The binder covers a surface of strands and loops, with a helix at its edge, on a lipoyl-binding domain-containing protein from Candidatus Thorarchaeota. The starting design, an 81-residue minibinder, meets this surface with its N-terminal loop and first helix. All structures and binding effects described here come from computation, and none has been measured.

Target sequence: MEIEGFSFPTELYYHPDHTWAKLEGDRVRVGITPYAVQLAGEISVLTLRPIGKEVMIGGTIATLESNKWVGPLKCPVSGKIVESNLELEKNLGKLLEDSYGEGWISILEPIDLEEDLGQLIYGEVAVRDWMLLEMKGKGSA

Starting binder: SSLPDRKVEPMDDPDDKELMKEGIRKSIRKGPVSLEEQAEIHYLVYLKGIITEEDFDDILKEFPDKREKLREEFDRLKREQ

Each variant makes its edits in the template, meaning the highest-ranked binder up to that point, and is compared with it. The starting design is the first template.

## Variant 1

What happens when the binder's first helix receives L19F/K26A?

Predicted affinity decreases sharply, and no reliable pose emerges. In the template, Leu19 nestles among target Thr47, Arg49, Ala62 and Thr63, while Lys26 touches target Val45 and forms a salt bridge with target Glu89. Phenylalanine may be too bulky, and alanine cannot pair with a charge, but either edit could be responsible.

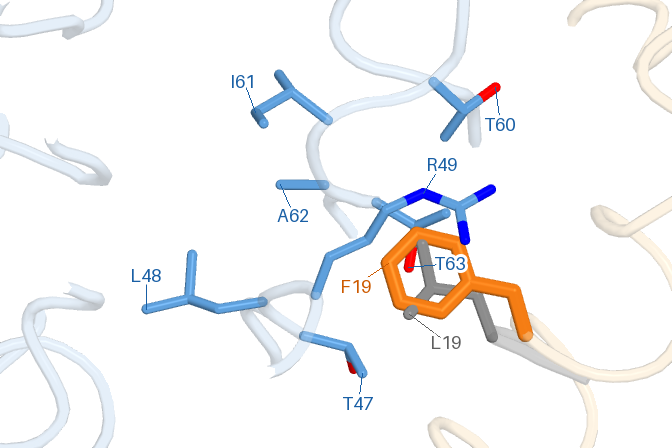
L19F is shown near target Thr47, Arg49, Ala62 and Thr63, with the old side chain gray, the new one orange and target residues blue. Dashes in these pictures mark polar contacts in a single prediction; some don't hold up in repeat predictions, and the text doesn't count them.

## Variant 2

How does V8L/E9V, in the N-terminal loop, affect the design?

It decreases predicted affinity. Binder Val8 rests against target Val70, and binder Glu9 hydrogen-bonds to target Trp69 and the Val70 backbone. Neither replacement keeps a lasting contact. The pose shifts, and binder Arg6 lets go of target Ser66, Asn67 and Lys68, suggesting that this stretch helps position the whole loop.

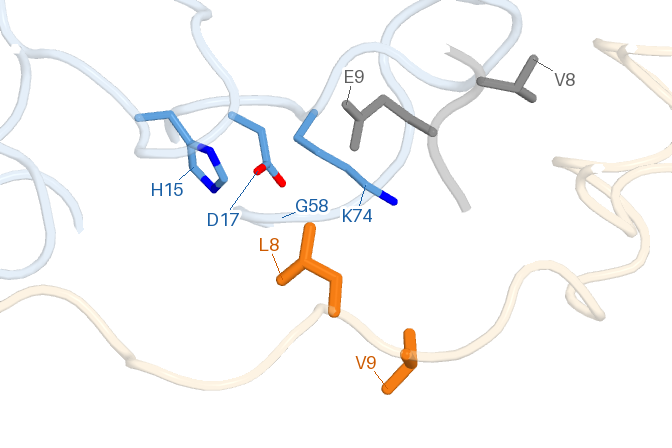
V8L/E9V is shown near target His15, Asp17, Gly58 and Lys74, with the old binder overlaid on the new pose.

## Variant 3

What follows from R6K/I24V, which trims side chains in the loop and first helix?

Predicted affinity decreases. Binder Lys6 still lies against target Asn67 and Lys68, but hydrogen-bonds to the backbone of Asn67, where arginine reaches that of Ser66. Binder Val24 loses isoleucine's faint contact with target Glu65. Keeping the charge and hydrophobicity is evidently not enough, so reach or shape may matter.

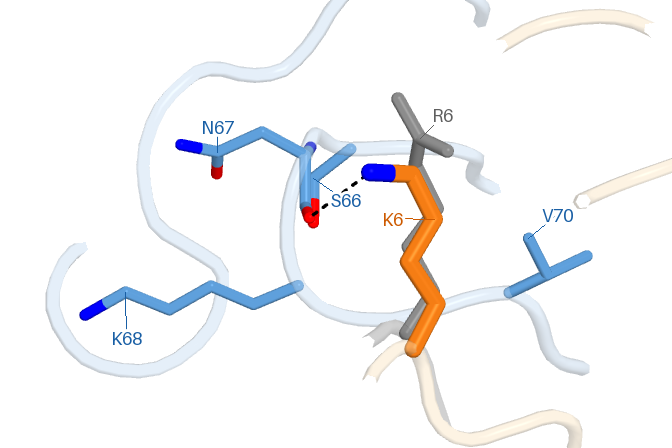
R6K is shown with target Ser66, Asn67, Lys68 and Val70.

## Variant 4

How does the binder fare with K7Y/E22K, a loop aromatic and a charge reversal in the first helix?

Predicted affinity increases, and this variant becomes the template. Binder Tyr7 keeps the backbone hydrogen bonds to target Lys68 and Val70, and binder Lys22 touches target Thr47 just as glutamate does. These unchanged contacts do not explain the gain, and neither edit can be credited alone.

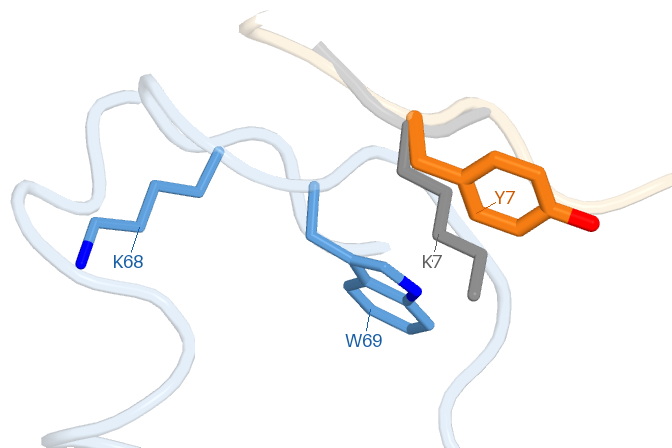
K7Y is shown with target Lys68 and Trp69.

## Variant 5

What does D5E/M20F do by enlarging a loop residue and a first-helix residue?

It brings a large decrease in predicted affinity. Binder Glu5 loses aspartate's marginal contact with target Lys68. Binder Met20 lies against target Glu65 and Val70, whereas phenylalanine meets Thr63, Val70 and Gly71. Despite new packing elsewhere, hydrogen bonds from binder Tyr7 to target Lys68 and binder Glu9 to target Trp69 disappear. The rigid ring may displace the loop.

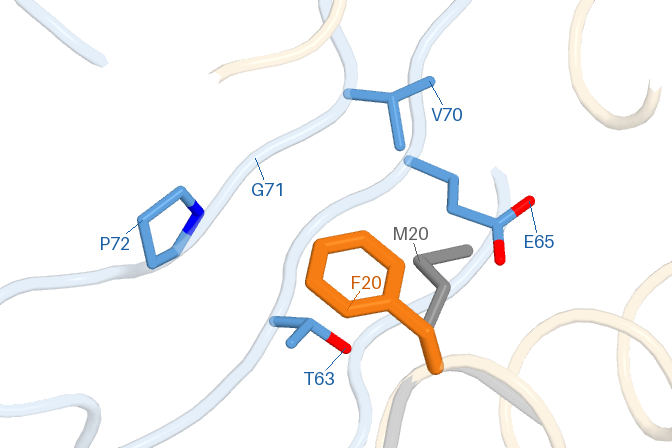
M20F is shown with target Thr63, Glu65, Val70, Gly71 and Pro72.

## Variant 6

What is the effect of R6W/D16Y, which puts aromatics in the loop and first helix?

Predicted affinity decreases steeply, with no dependable placement of the binder. The template's Arg6 lies along target Asn67, Lys68 and Val70, and its Asp16 makes a salt bridge with target Arg49 and a hydrogen bond to target Thr60. Bulky, neutral rings are probably poor substitutes at such polar sites.

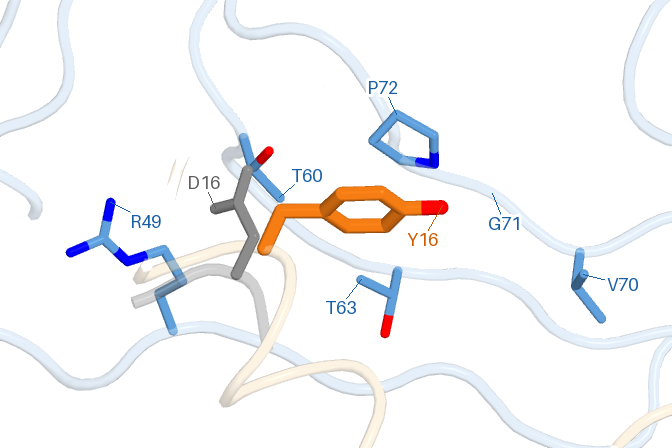
D16Y is shown with target Arg49, Thr60, Thr63 and Val70.

## Variant 7

How does M20V/V45S, with a smaller side chain in each of the first two helices, compare?

The decrease in predicted affinity is large, and the binding arrangement becomes uncertain. The template's Met20 reaches target Glu65 and Val70, and its own Val45 grazes target Val70. A short valine and a polar serine may leave that hydrophobic spot poorly covered.

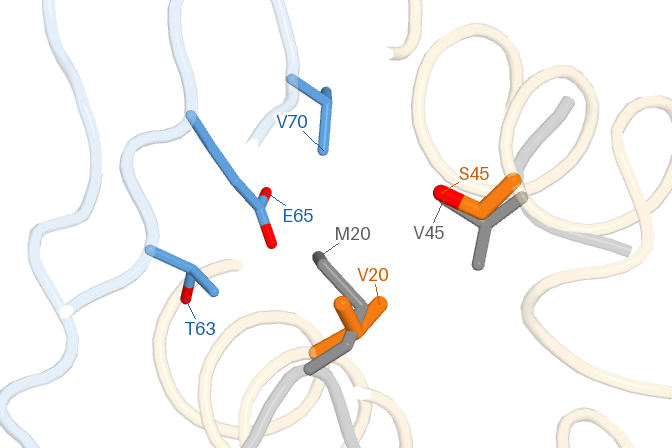
M20V/V45S is shown with target Thr63, Glu65 and Val70.

## Variant 8

What comes of Y7W/E9M in the N-terminal loop?

Predicted affinity decreases greatly. Binder Trp7 leans against target Trp69 but loses tyrosine's backbone hydrogen bonds to target Lys68 and Val70. Binder Met9 lacks glutamate's hydrogen bonds and only brushes target Val70, Gly71 and Pro72. Added packing from the binder's helices apparently cannot make up for the lost backbone pairing.

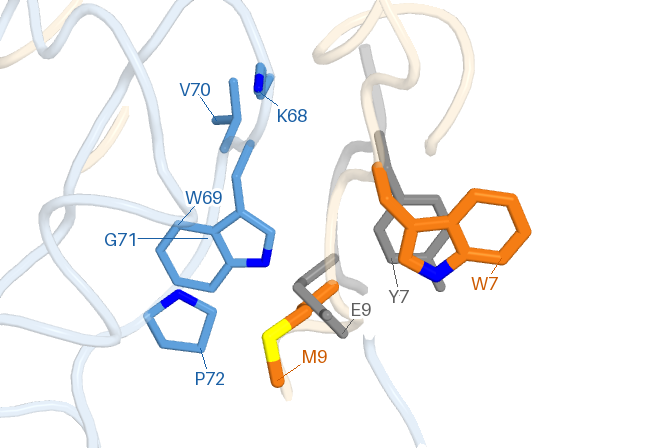
Y7W/E9M is shown with target Lys68, Trp69, Val70, Gly71 and Pro72.

## Variant 9

How does the first helix respond to the hydrophobic swaps L19I/M20F?

Predicted affinity decreases heavily, and no trustworthy pose results. The template's Leu19 and Met20 together cover a patch that includes target Thr47, Ala62, Thr63 and Val70. Isoleucine branches nearer the backbone than leucine, and phenylalanine is stiffer than methionine, so this patch may select for shape as well as hydrophobicity.

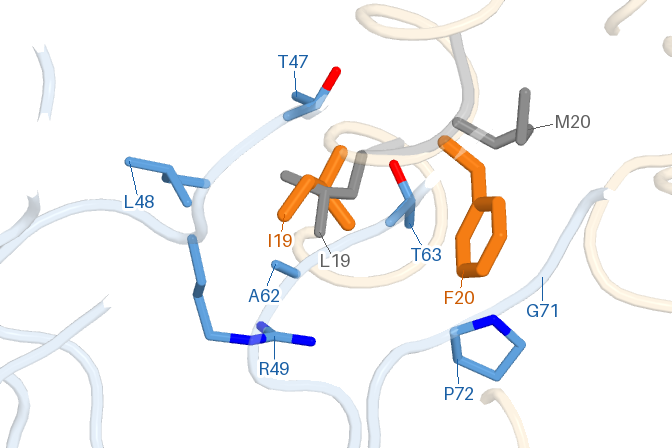
L19I/M20F is shown with target Thr47, Arg49, Ala62, Thr63 and Gly71.

## Variant 10

What results from D15E/V33I, which adds a carbon in the first helix and another in the loop after it?

The pair increases predicted affinity and is carried into the template. Binder Asp15 only skims target Arg49, whereas the longer Glu15 forms a salt bridge with it. Binder Ile33 picks up a faint contact with target Ser44, and binder Arg6 gains a hydrogen bond to the target's Asn67 backbone. The salt bridge is a plausible cause, though the edits are not separated.

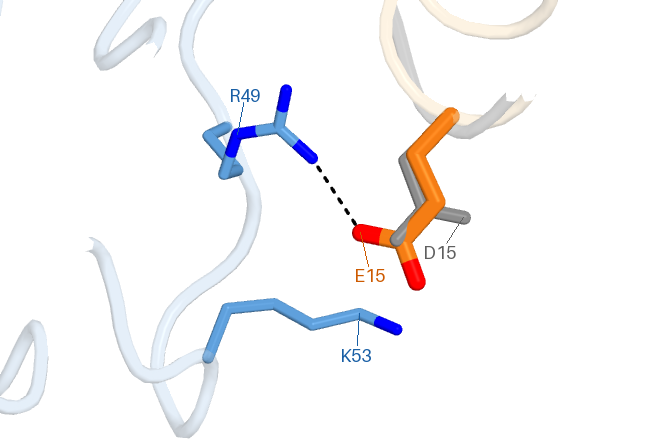
D15E is shown with target Arg49 and Lys53.

## Variant 11

What happens with the conservative first-helix edits D16N/K26R?

Predicted affinity decreases sharply, leaving the pose unresolved. Asparagine lacks the charge that binder Asp16 offers target Arg49. Binder Lys26 pairs with target Glu89 and hydrogen-bonds to the target's Leu46 backbone, an arrangement that arginine's broader tip may not fit. Either change could account for the loss.

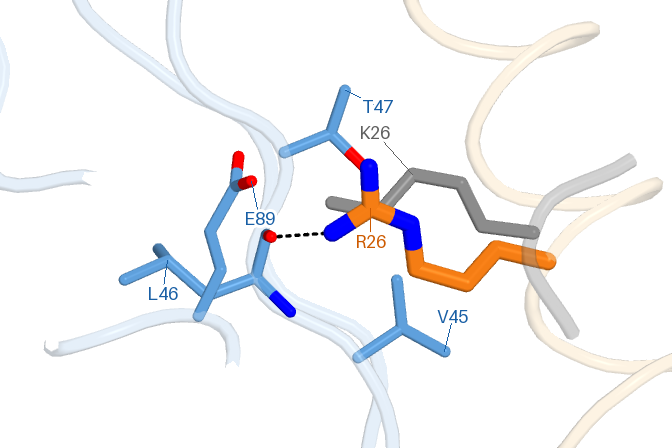
K26R is shown with target Val45, Leu46, Thr47 and Glu89.

## Variant 12

How does R6Y/D16F, in the loop and first helix, turn out?

There is a large decrease in predicted affinity. Binder Tyr6 just grazes target Lys68, without arginine's hydrogen bonds to the target backbone at Ser66 and Asn67. Binder Phe16 lies against target Thr60, Thr63, Gly71 and Pro72 but cannot pair with Arg49. Binder Tyr7 and Glu9 lose hydrogen bonds too. The new packing seems a poor trade for these polar contacts.

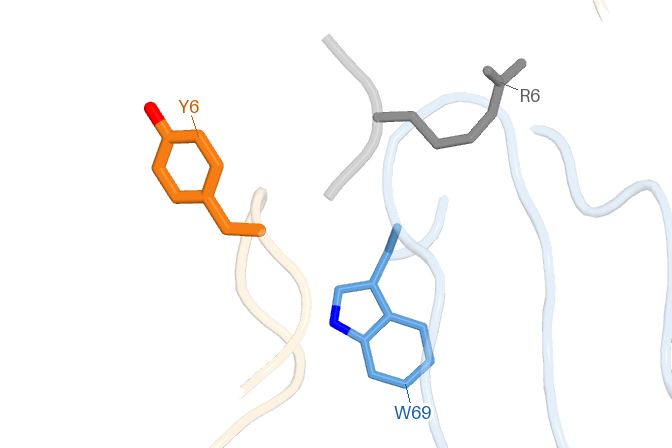
R6Y is shown near target Trp69, with the old binder overlaid on the new pose.

## Variant 13

What does E9M/I41V, in the loop and second helix, do?

It decreases predicted affinity substantially. Binder Met9 keeps the backbone bond to target Val70 and still touches Trp69, but loses the hydrogen bond to Trp69 and contact with Gly71 and Pro72. Binder Val41 sits closer than isoleucine to target Glu65 and Val70, while binder Val8 leaves Val70. Glutamate's polar tip may help seat the loop.

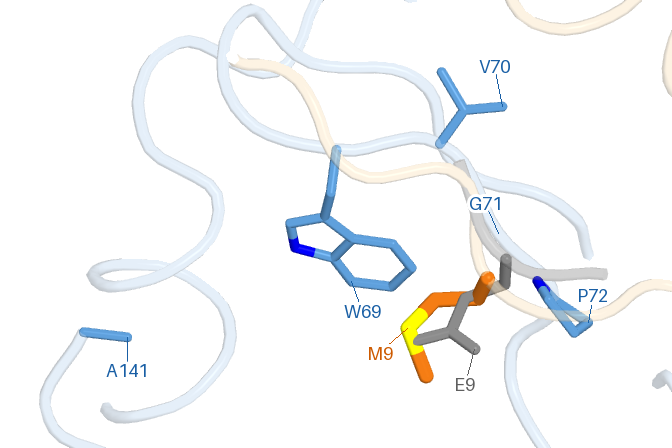
E9M is shown with target Trp69, Val70, Gly71 and Pro72.

## Variant 14

What follows when R6Q/E9A removes opposite charges from the loop?

Predicted affinity decreases by a wide margin. Binder Gln6 touches only target Asn67, without arginine's hydrogen bonds. Binder Ala9 retains the backbone bond to target Val70 but cannot hydrogen-bond to Trp69 as glutamate does. Binder Asp16 also loses its salt bridge with target Arg49, suggesting that changes in the loop can unsettle the helix.

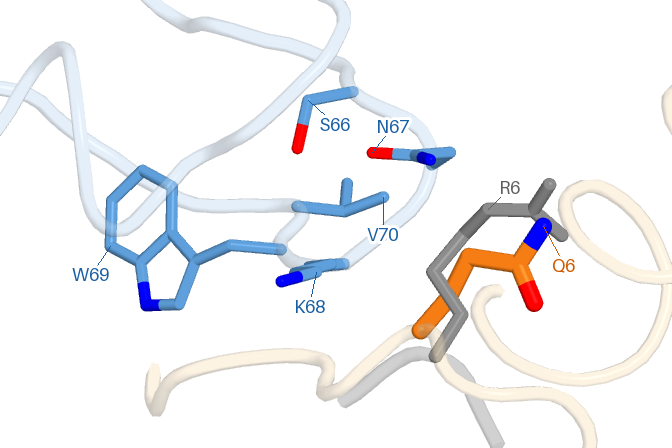
R6Q is shown with target Ser66, Asn67, Lys68, Trp69 and Val70.

## Variant 15

How does the design fare with Y7M/D16W, in the loop and first helix?

Predicted affinity decreases steeply, and the binder has no convincing placement. The template's Tyr7 bonds to target Lys68 and Val70 through its backbone, which methionine could also do in principle. Tryptophan cannot replace the salt bridge from binder Asp16 to target Arg49, making D16W the likelier, though unproven, cause.

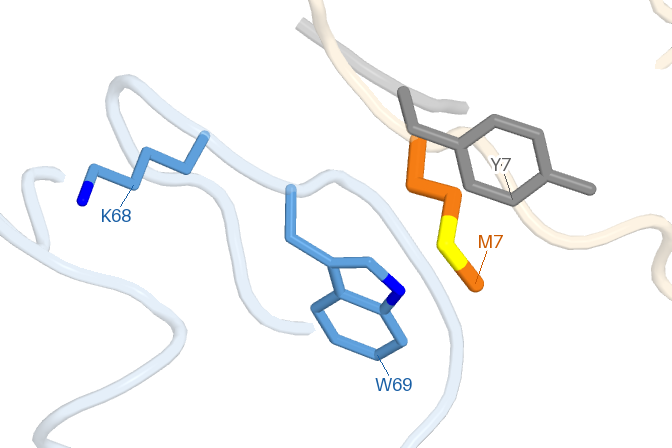
Y7M is shown with target Lys68 and Trp69.

## Variant 16

What is the effect of E15F/L19F, one turn apart on the first helix?

A large decrease in predicted affinity follows, with no reliable pose. The template's Glu15 and Leu19 both meet target Arg49, one through charge and the other through packing. The rings remove that charge pairing and may crowd the site.

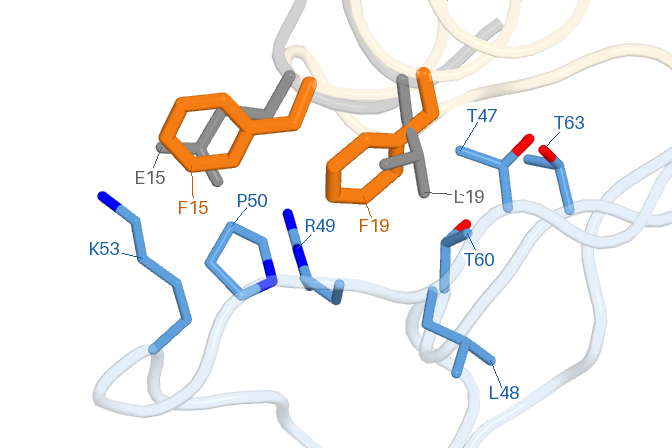
E15F/L19F is shown with target Thr47, Arg49, Lys53, Thr60 and Thr63.

## Variant 17

What comes of Q38E/H42L in the second helix?

Predicted affinity increases, and both edits join the template. Neither position makes lasting contact with the target, before or after. Elsewhere, the backbone of binder Ile24 gains a hydrogen bond to target Glu65, while binder Arg6 loses its bond to target Asn67 and binder Met11 leaves target Pro72. The contacts offer no clear explanation, though an effect on the binder's own fold is possible.

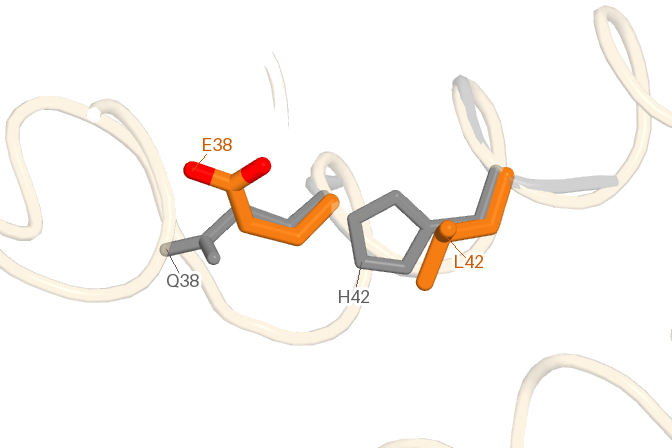
Q38E/H42L is shown with no target residue close enough to be drawn.

## Variant 18

What happens when E9K/E15V replaces glutamates in the loop and first helix?

Predicted affinity decreases greatly. Binder Lys9 forms a salt bridge with target Asp17 but gives up the hydrogen bond to target Trp69. Binder Val15 touches target Arg49 and Thr60 without any charge pairing, and binder Asp16 loses its bridge to Arg49 as well. The new salt bridge apparently does not repay these losses.

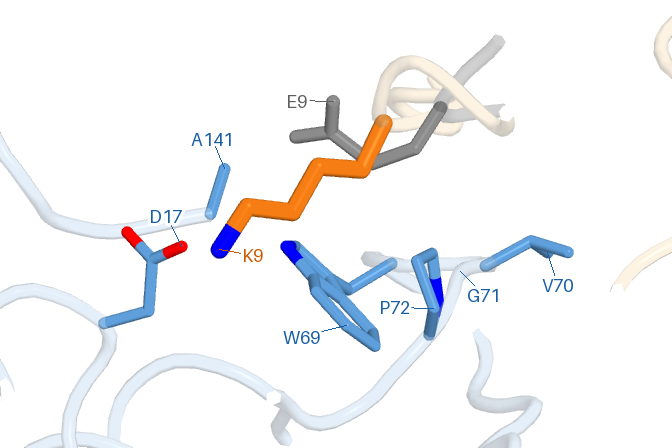
E9K is shown with target Asp17, Trp69, Val70, Gly71 and Pro72.

## The final design

Variant 17 is the best overall, carrying K7Y/E22K, D15E/V33I and Q38E/H42L. Its predicted affinity is far higher than that of the starting design, and its interface is modelled with confidence.

Final binder: SSLPDRYVEPMDDPEDKELMKKGIRKSIRKGPISLEEEAEILYLVYLKGIITEEDFDDILKEFPDKREKLREEFDRLKREQ

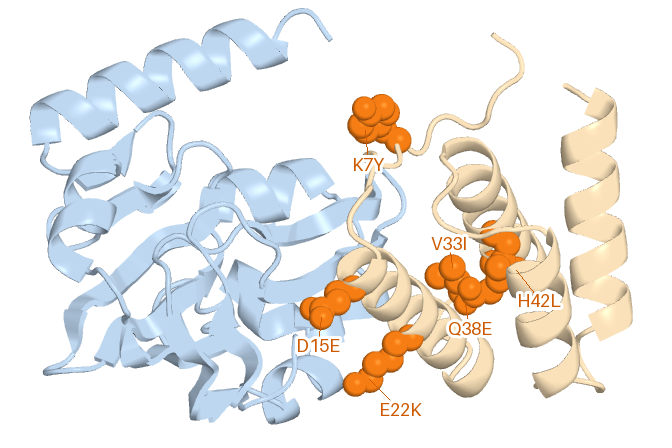
The final complex is shown with the target pale blue, the binder pale orange and side chains that differ from the start as orange spheres.

## What this target wants

The predictions favor a binder loop whose backbone, at positions 7 and 9, pairs with target Lys68 and Val70. In that loop they favor Arg6 reaching the target's Ser66 backbone, Val8 against target Val70 and Glu9 hydrogen-bonding to target Trp69. Tyrosine suits position 7.

On the first helix, they favor acidic Glu15 and Asp16 facing target Arg49, and Lys26 facing target Glu89. Between these charges, binder Leu19 and Met20 provide moderately sized hydrophobic side chains over target Thr47, Ala62, Thr63 and Val70.

The predictions disfavor aromatics at binder positions 6, 15, 16, 19 and 20, branching next to the backbone at 19 or 20, and loss of the acids at 9, 15 or 16. Even conservative swaps at 6 and 26 appear in variants with lower predicted affinity. Because every edit comes paired with another, these preferences for individual positions remain inferences.